Q: What is the target, and where does the binder sit?

A: It is a single-stranded DNA-binding protein from Actinomycetes. The site spans two strands, a helix with exposed glutamates, and the C-terminal tail. All structures and outcomes here are computed predictions, unconfirmed by experiment.

Q: The target sequence is: MAGEPVITVVGNLTDDPDIRTTPSGDTVAHFTVASTPRTFDRRSNEWRDSSETLFLRCSAWRQEAEHVAESLTRGTRVIVQGRLRQRTYETRQGEKRTVVECEADEVGPSLRFAGAKVTKESRTSALAGDRFGAAPPAGGAPDRDDGERHAPRESELPF

The starting design, an 85-residue helical minibinder, is: SAVEEILRVLRERGVSLSIARNLLRQARELKAAYRGSLEAIRAYYRRLLKREPGSRYIKYALYFLERASVDEIIRALERYIEENR

Predicted structure:
Amino acid sequence: MAGEPVITVVGNLTDDPDIRTTPSGDTVAHFTVASTPRTFDRRSNEWRDSSETLFLRCSAWRQEAEHVAESLTRGTRVIVQGRLRQRTYETRQGEKRTVVECEADEVGPSLRFAGAKVTKESRTSALAGDRFGAAPPAGGAPDRDDGERHAPRESELPF
Amino acid sequence: SAVEEILRVLRERGVSLSIARNLLRQARELKAAYRGSLEAIRAYYRRLLKREPGSRYIKYALYFLERASVDEIIRALERYIEENR
Repeated sequence: MAGEPVITVVGNLTDDPDIRTTPSGDTVAHFTVASTPRTFDRRSNEWRDSSETLFLRCSAWRQEAEHVAESLTRGTRVIVQGRLRQRTYETRQGEKRTVVECEADEVGPSLRFAGAKVTKESRTSALAGDRFGAAPPAGGAPDRDDGERHAPRESELPF
Repeated sequence: SAVEEILRVLRERGVSLSIARNLLRQARELKAAYRGSLEAIRAYYRRLLKREPGSRYIKYALYFLERASVDEIIRALERYIEENR
């Protein structure tokens, strides 16, 4: 954690985020941000796209991963702040490859060219008010087959 | 049918293709791992939900598993993904 470079990158998603559940049950989303800097061309007195595009693979975890997968799609312009990590792996041909990845701490849509609607997660709804998983305050220790007798209602689904 | 009901829910809620693909992948893996036992798969997701009470996609998985077989869930997700390509 300490000492890893922190960066902020702005760019567009190259594809829809790929959300996965690890064997331990943790949720992770992977996505790649394409960032093309603009430079000022003094000859033309105009801003021009740089010829170099940065493709940065990012990951987000747990609830942030779910929000990413629900909210962002291919082409969405995003702002990502996170910690850079370098990893080395071998290809199927035995070649060593080094990649730089970003563990995102914050991810958000850029509002420069688009609008967004924000849906706030309720702490109370997640713990007490959510009929699907909530237990009553008094004496309620539901057994492990409550789901079979008390099927979740459609209104209890997220989104 | 159970397949059509799952499709209706996915469409009305606008479930993202990324979430739908993960649900499909998990359904296939769990079907193989638990030999299609619905009780075992439900128990797996209930354990995960206790660890992650705020997880949205686990709630979808449990909702569908209370109303359909794993095969019906797989078929519905395949159709949803295909029609939204």

Mutations always refer to the binder, and the baseline is the best design so far. Binder Q26, in helix 2, rests against target T21. Does Q26E reduce affinity?

A: Yes, predicted affinity decreases, and no reliable binding pose emerges. Glutamate adds a charge at about the same length, but the contacts don't explain the loss.

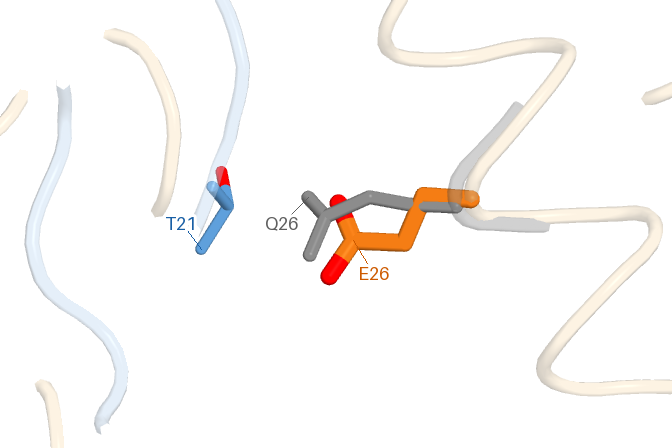
Q26E overlaid on the earlier pose near target T21, with the old side chain gray, the new one orange and target residues blue. Only one of the repeated predictions is pictured each time, with dashes for its possible hydrogen bonds; the discussion ignores those that don't recur across predictions.

Q: Binder loop residue E52 sits near target D26, another negative charge. Does E52M compromise binding relative to the baseline?

A: Yes, modelled binding suffers, and the binder's placement becomes uncertain. Removing an apparent repulsion is evidently not enough here.

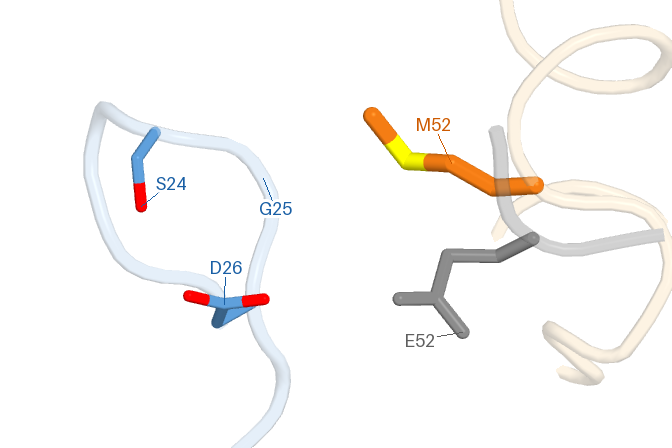
E52M overlaid on the earlier pose beside target S24, G25 and D26.

Q: Binder loop residue S16 hydrogen-bonds to the backbone of target A69. Would S16N tighten or loosen the grip?

A: Loosen it, by prediction, leaving no clear pose. The longer asparagine may not fit where serine's small hydroxyl reaches the backbone.

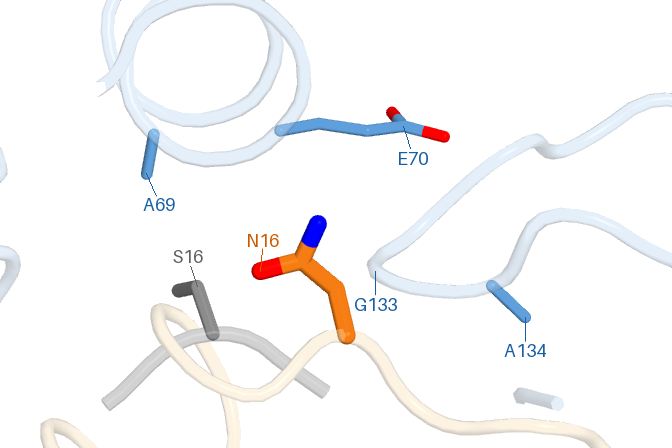
S16N with target A69, E70, G133 and A134.

Q: Binder loop residue V15 leans on target F159, while R42, in binder helix 3, has no steady contact. Would V15A+R42K be preferred over the baseline?

A: No, the baseline is expected to bind better, and the variant has no dependable pose. Trimming valine may cost hydrophobic contact, though this step doesn't separate the mutations.

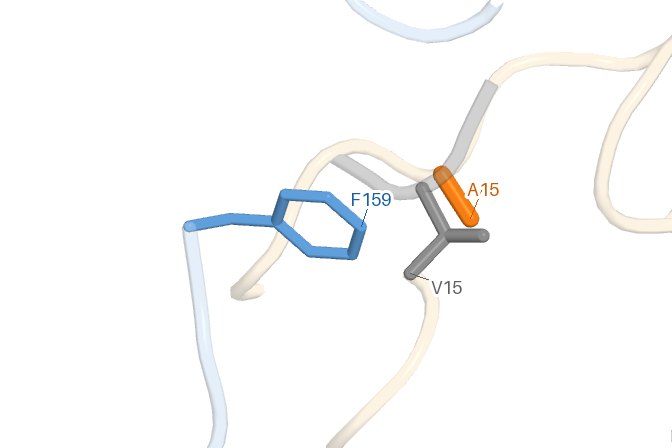
V15A overlaid on the earlier pose next to target F159.

Q: True or false: E52Y, replacing the glutamate near target D26 with an aromatic ring, strengthens binding.

A: False; predicted binding gets weaker, and the pose is unresolved. As with methionine, a neutral replacement fails to help this baseline.

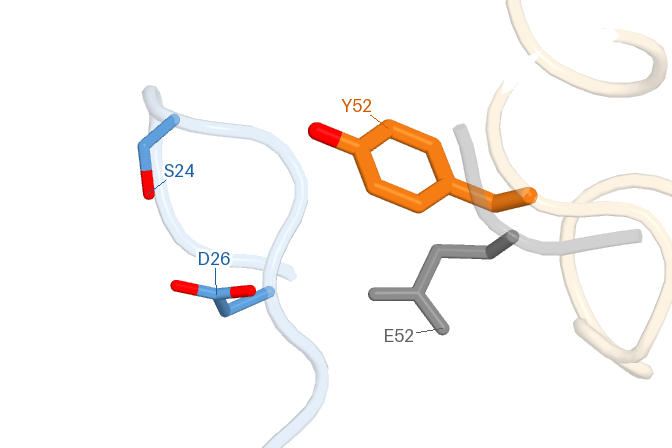
E52Y overlaid on the earlier pose near target S24 and D26.

Q: E52D keeps the charge near target D26 but shortens the side chain. Does it reduce affinity?

A: Yes, computed affinity drops, again without a trustworthy pose. Charge alone seems not to explain why this baseline prefers glutamate.

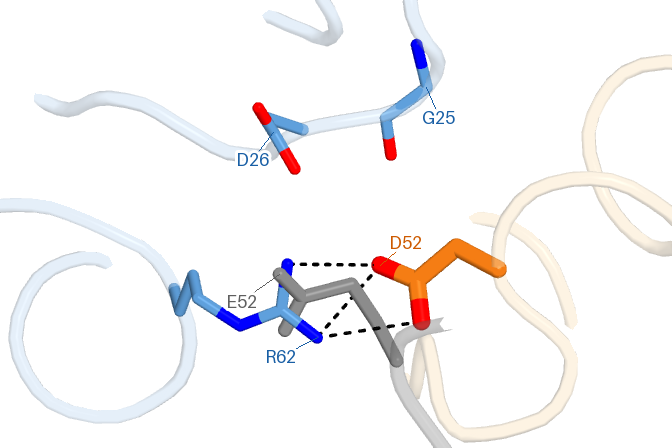
E52D with target G25, D26 and R62.

Q: Binder S18, in helix 2, hydrogen-bonds to the backbone of target P17 and I19. Does S18L compromise binding?

A: Yes, it is predicted to, and the binder finds no definite position. Leucine's side chain cannot make those bonds and may crowd the strand.

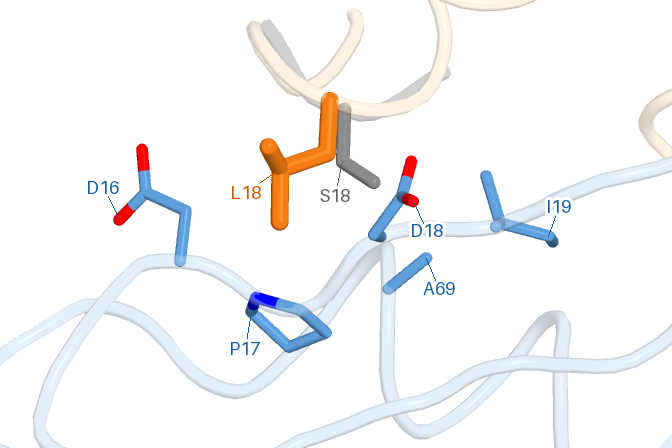
S18L overlaid on the earlier pose among target D16, P17, D18, I19 and A69.

Q: Binder R51, in helix 3, hydrogen-bonds to the backbone of target S24. Would R51Q tighten or loosen the grip?

A: The modelled grip loosens, and the arrangement becomes doubtful. Glutamine can donate hydrogen bonds, but may lack the necessary reach or charge.

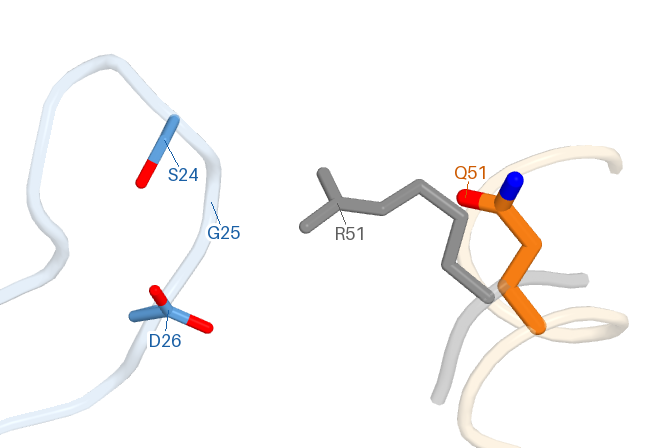
R51Q overlaid on the earlier pose by target S24, G25 and D26.

Q: Binder S16 bonds to target A69, and binder Y63, in helix 4, lies against target P152, R153, E154 and L157. Would S16D+Y63K be preferred?

A: No, the prediction favors the baseline and cannot place the variant reliably. Aspartate may disrupt the backbone bond, and lysine gives up a broad aromatic surface; either could be responsible.

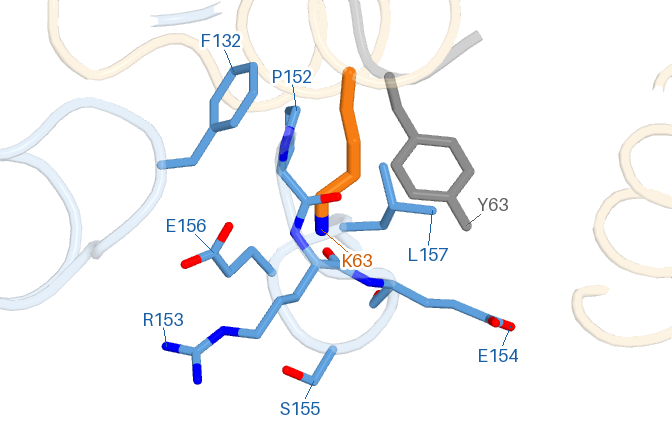
Y63K overlaid on the earlier pose with target F132 and P152 through L157.

Q: Binder N22, in helix 2, touches target I19 and R20 and hydrogen-bonds to T21, while binder E52 neighbors target D26. True or false: N22G+E52M strengthens binding.

A: True, predicted binding improves greatly, and this becomes the baseline. G22 only grazes target I19, while M52 lies against target D26, T27 and R62. Binder Q26 and Y44 gain hydrogen bonds to target T21, and binder S18 settles against target P17. Binder Y57 loses its bond to T21, and binder R56 its packing against target E70.

Since E52M alone hurts, N22G appears important. Removing its side chain may let helix 2 fit better against the target strand.

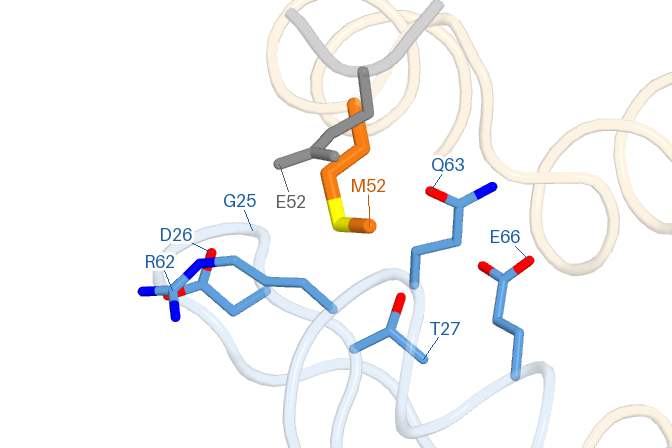
E52M with target G25, D26, T27, R62, Q63 and E66.

Q: In this baseline, R21 in binder helix 2 forms a salt bridge with target D16, and R67 in helix 4 brushes target E156. Does R21A+R67Q reduce affinity?

A: Yes, expected affinity falls. Neither replacement holds a steady contact, binder Y57 loses its backbone bond to target E66, and binder Y60 leaves target P158. The missing salt bridge is a plausible cause, but neither mutation is isolated.

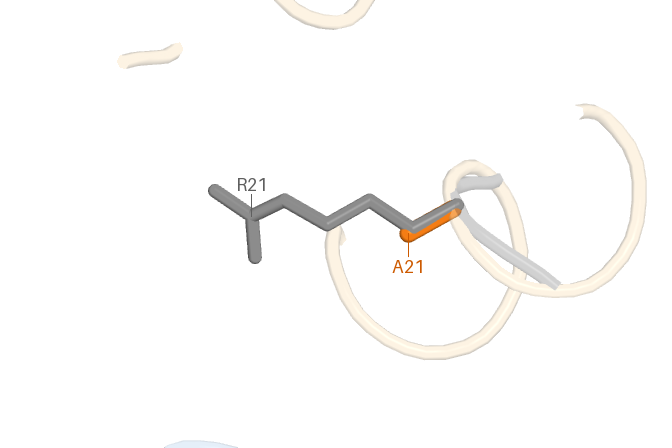
R21A with the old binder overlaid on the new pose and no target residue near enough to draw.

Q: Binder R51 still bonds to the backbone of target S24. Does R51M compromise binding?

A: Yes, computed binding weakens. M51 only skims target S24 and G25, binder Y44 loses its bond to target T21, and binder L48 leaves target G25. Together with R51Q, this suggests that the turn suits a long, positive hydrogen-bond donor.

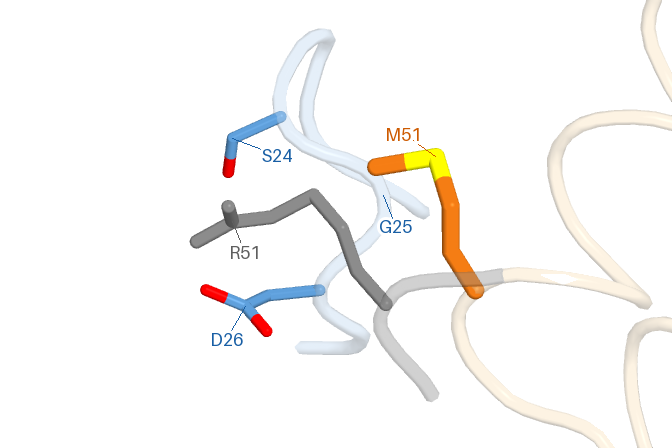
R51M beside target S24, G25 and D26.

Q: Binder M52 contacts target D26, T27 and R62. Would reverting it with M52E tighten or loosen the grip?

A: Neither, likely: predicted binding is about the same, so M52 stays. The pose shifts, and E52 touches the same residues, hydrogen-bonding to target T27 but sitting near negative target D26 and E66, effects that may cancel. Binder Q26 gains a bond to target T21's backbone, binder K59 meets target F159, and binder Y60 leaves target P158.

This variant differs from the start only by N22G, so glycine appears to account for the earlier large gain.

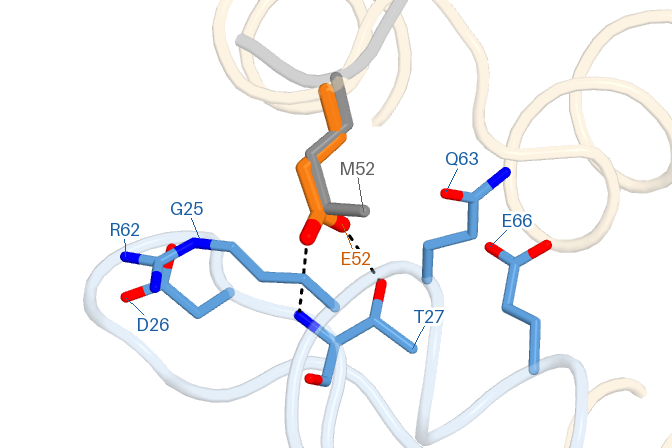
M52E with target G25, D26, T27, R62, Q63 and E66.

Q: Binder Q26 now both touches and hydrogen-bonds to target T21. Would Q26D be preferred over the baseline?

A: Yes, it is predicted to bind better and becomes the baseline. Binder D26 contacts target R20 and bonds to both the side chain and backbone of T21. Binder Y44 gains a bond to target T22's backbone, while binder Y60 loses contact with target P158.

A short carboxylate may suit this close approach, with positive R20 nearby. The unfavorable Q26E has a longer side chain and still carries N22, so length or context could explain the difference.

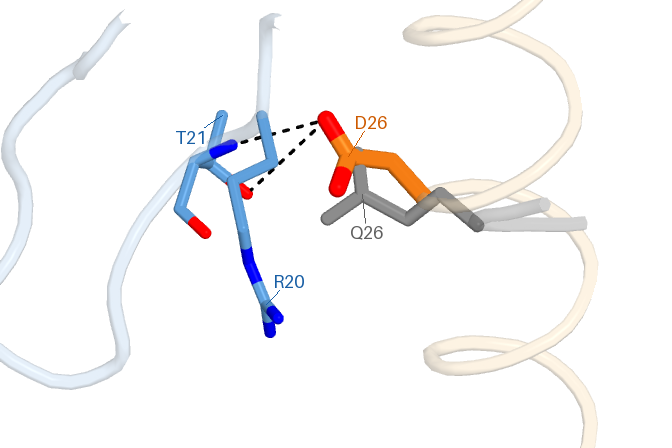
Q26D beside target R20 and T21.

Q: Binder R21 pairs with target D16. Binder R56, in helix 4, forms salt bridges with target E70 and E121, and its backbone bonds to target E66. True or false: R21E+R56K strengthens binding.

A: False; modelled binding gets far weaker, with no credible pose. Glutamate probably repels target D16, and lysine may span two carboxylates less well than arginine. This step cannot apportion the loss.

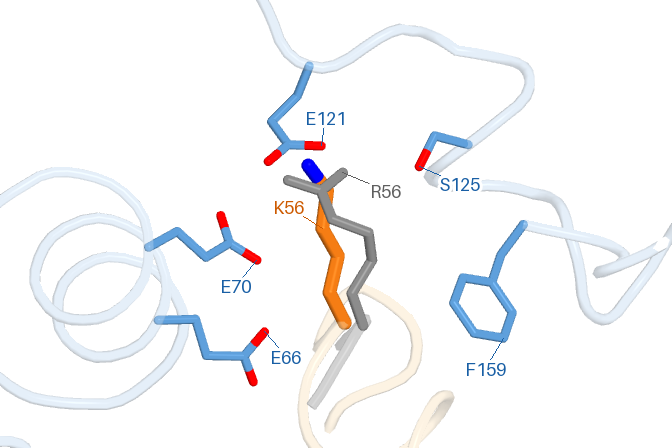
R56K overlaid on the earlier pose with target E66, E70, E121, S125 and F159.

Q: Which design is best overall?

A: N22G+Q26D+E52M, which is predicted to bind far better than the start, with a confidently modelled interface. Its sequence is: SAVEEILRVLRERGVSLSIARGLLRDARELKAAYRGSLEAIRAYYRRLLKRMPGSRYIKYALYFLERASVDEIIRALERYIEENR

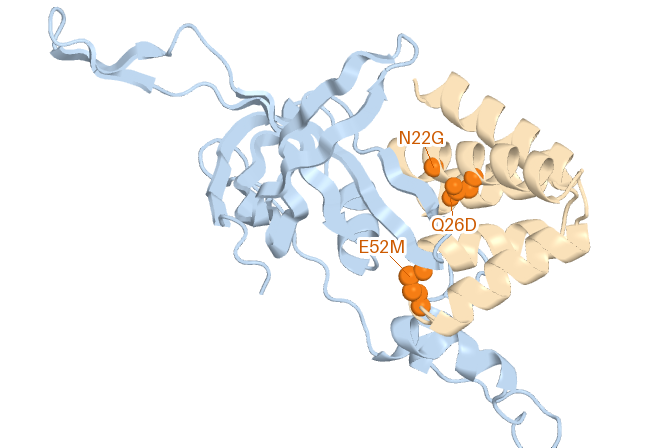
The final complex, with the target pale blue, the binder pale orange and side chains that differ from the start as orange spheres.

Q: What does this target want from a binder?

A: The predictions favor a close fit along the strand around target T21: glycine at binder position 22, aspartate at 26, and hydrogen bonds from binder Y44. They favor small serines at binder 16 and 18 and arginine at 51, all bonding to target backbone. Binder arginines 21, 25 and 56 pair with the target's acidic residues, while binder V9, Y60 and Y63 supply hydrophobic surface for the tail's L157, P158 and F159. With G22 present, binder position 52 accepts methionine or glutamate.

The predictions disfavor enlarging those serines or replacing R51 and, on evidence from paired mutations only, disturbing the salt bridges or the hydrophobic tail contacts. They also caution against judging a contact in isolation: removing an apparent repulsion can hurt, while removing a hydrogen-bonding side chain can help its neighbors fit.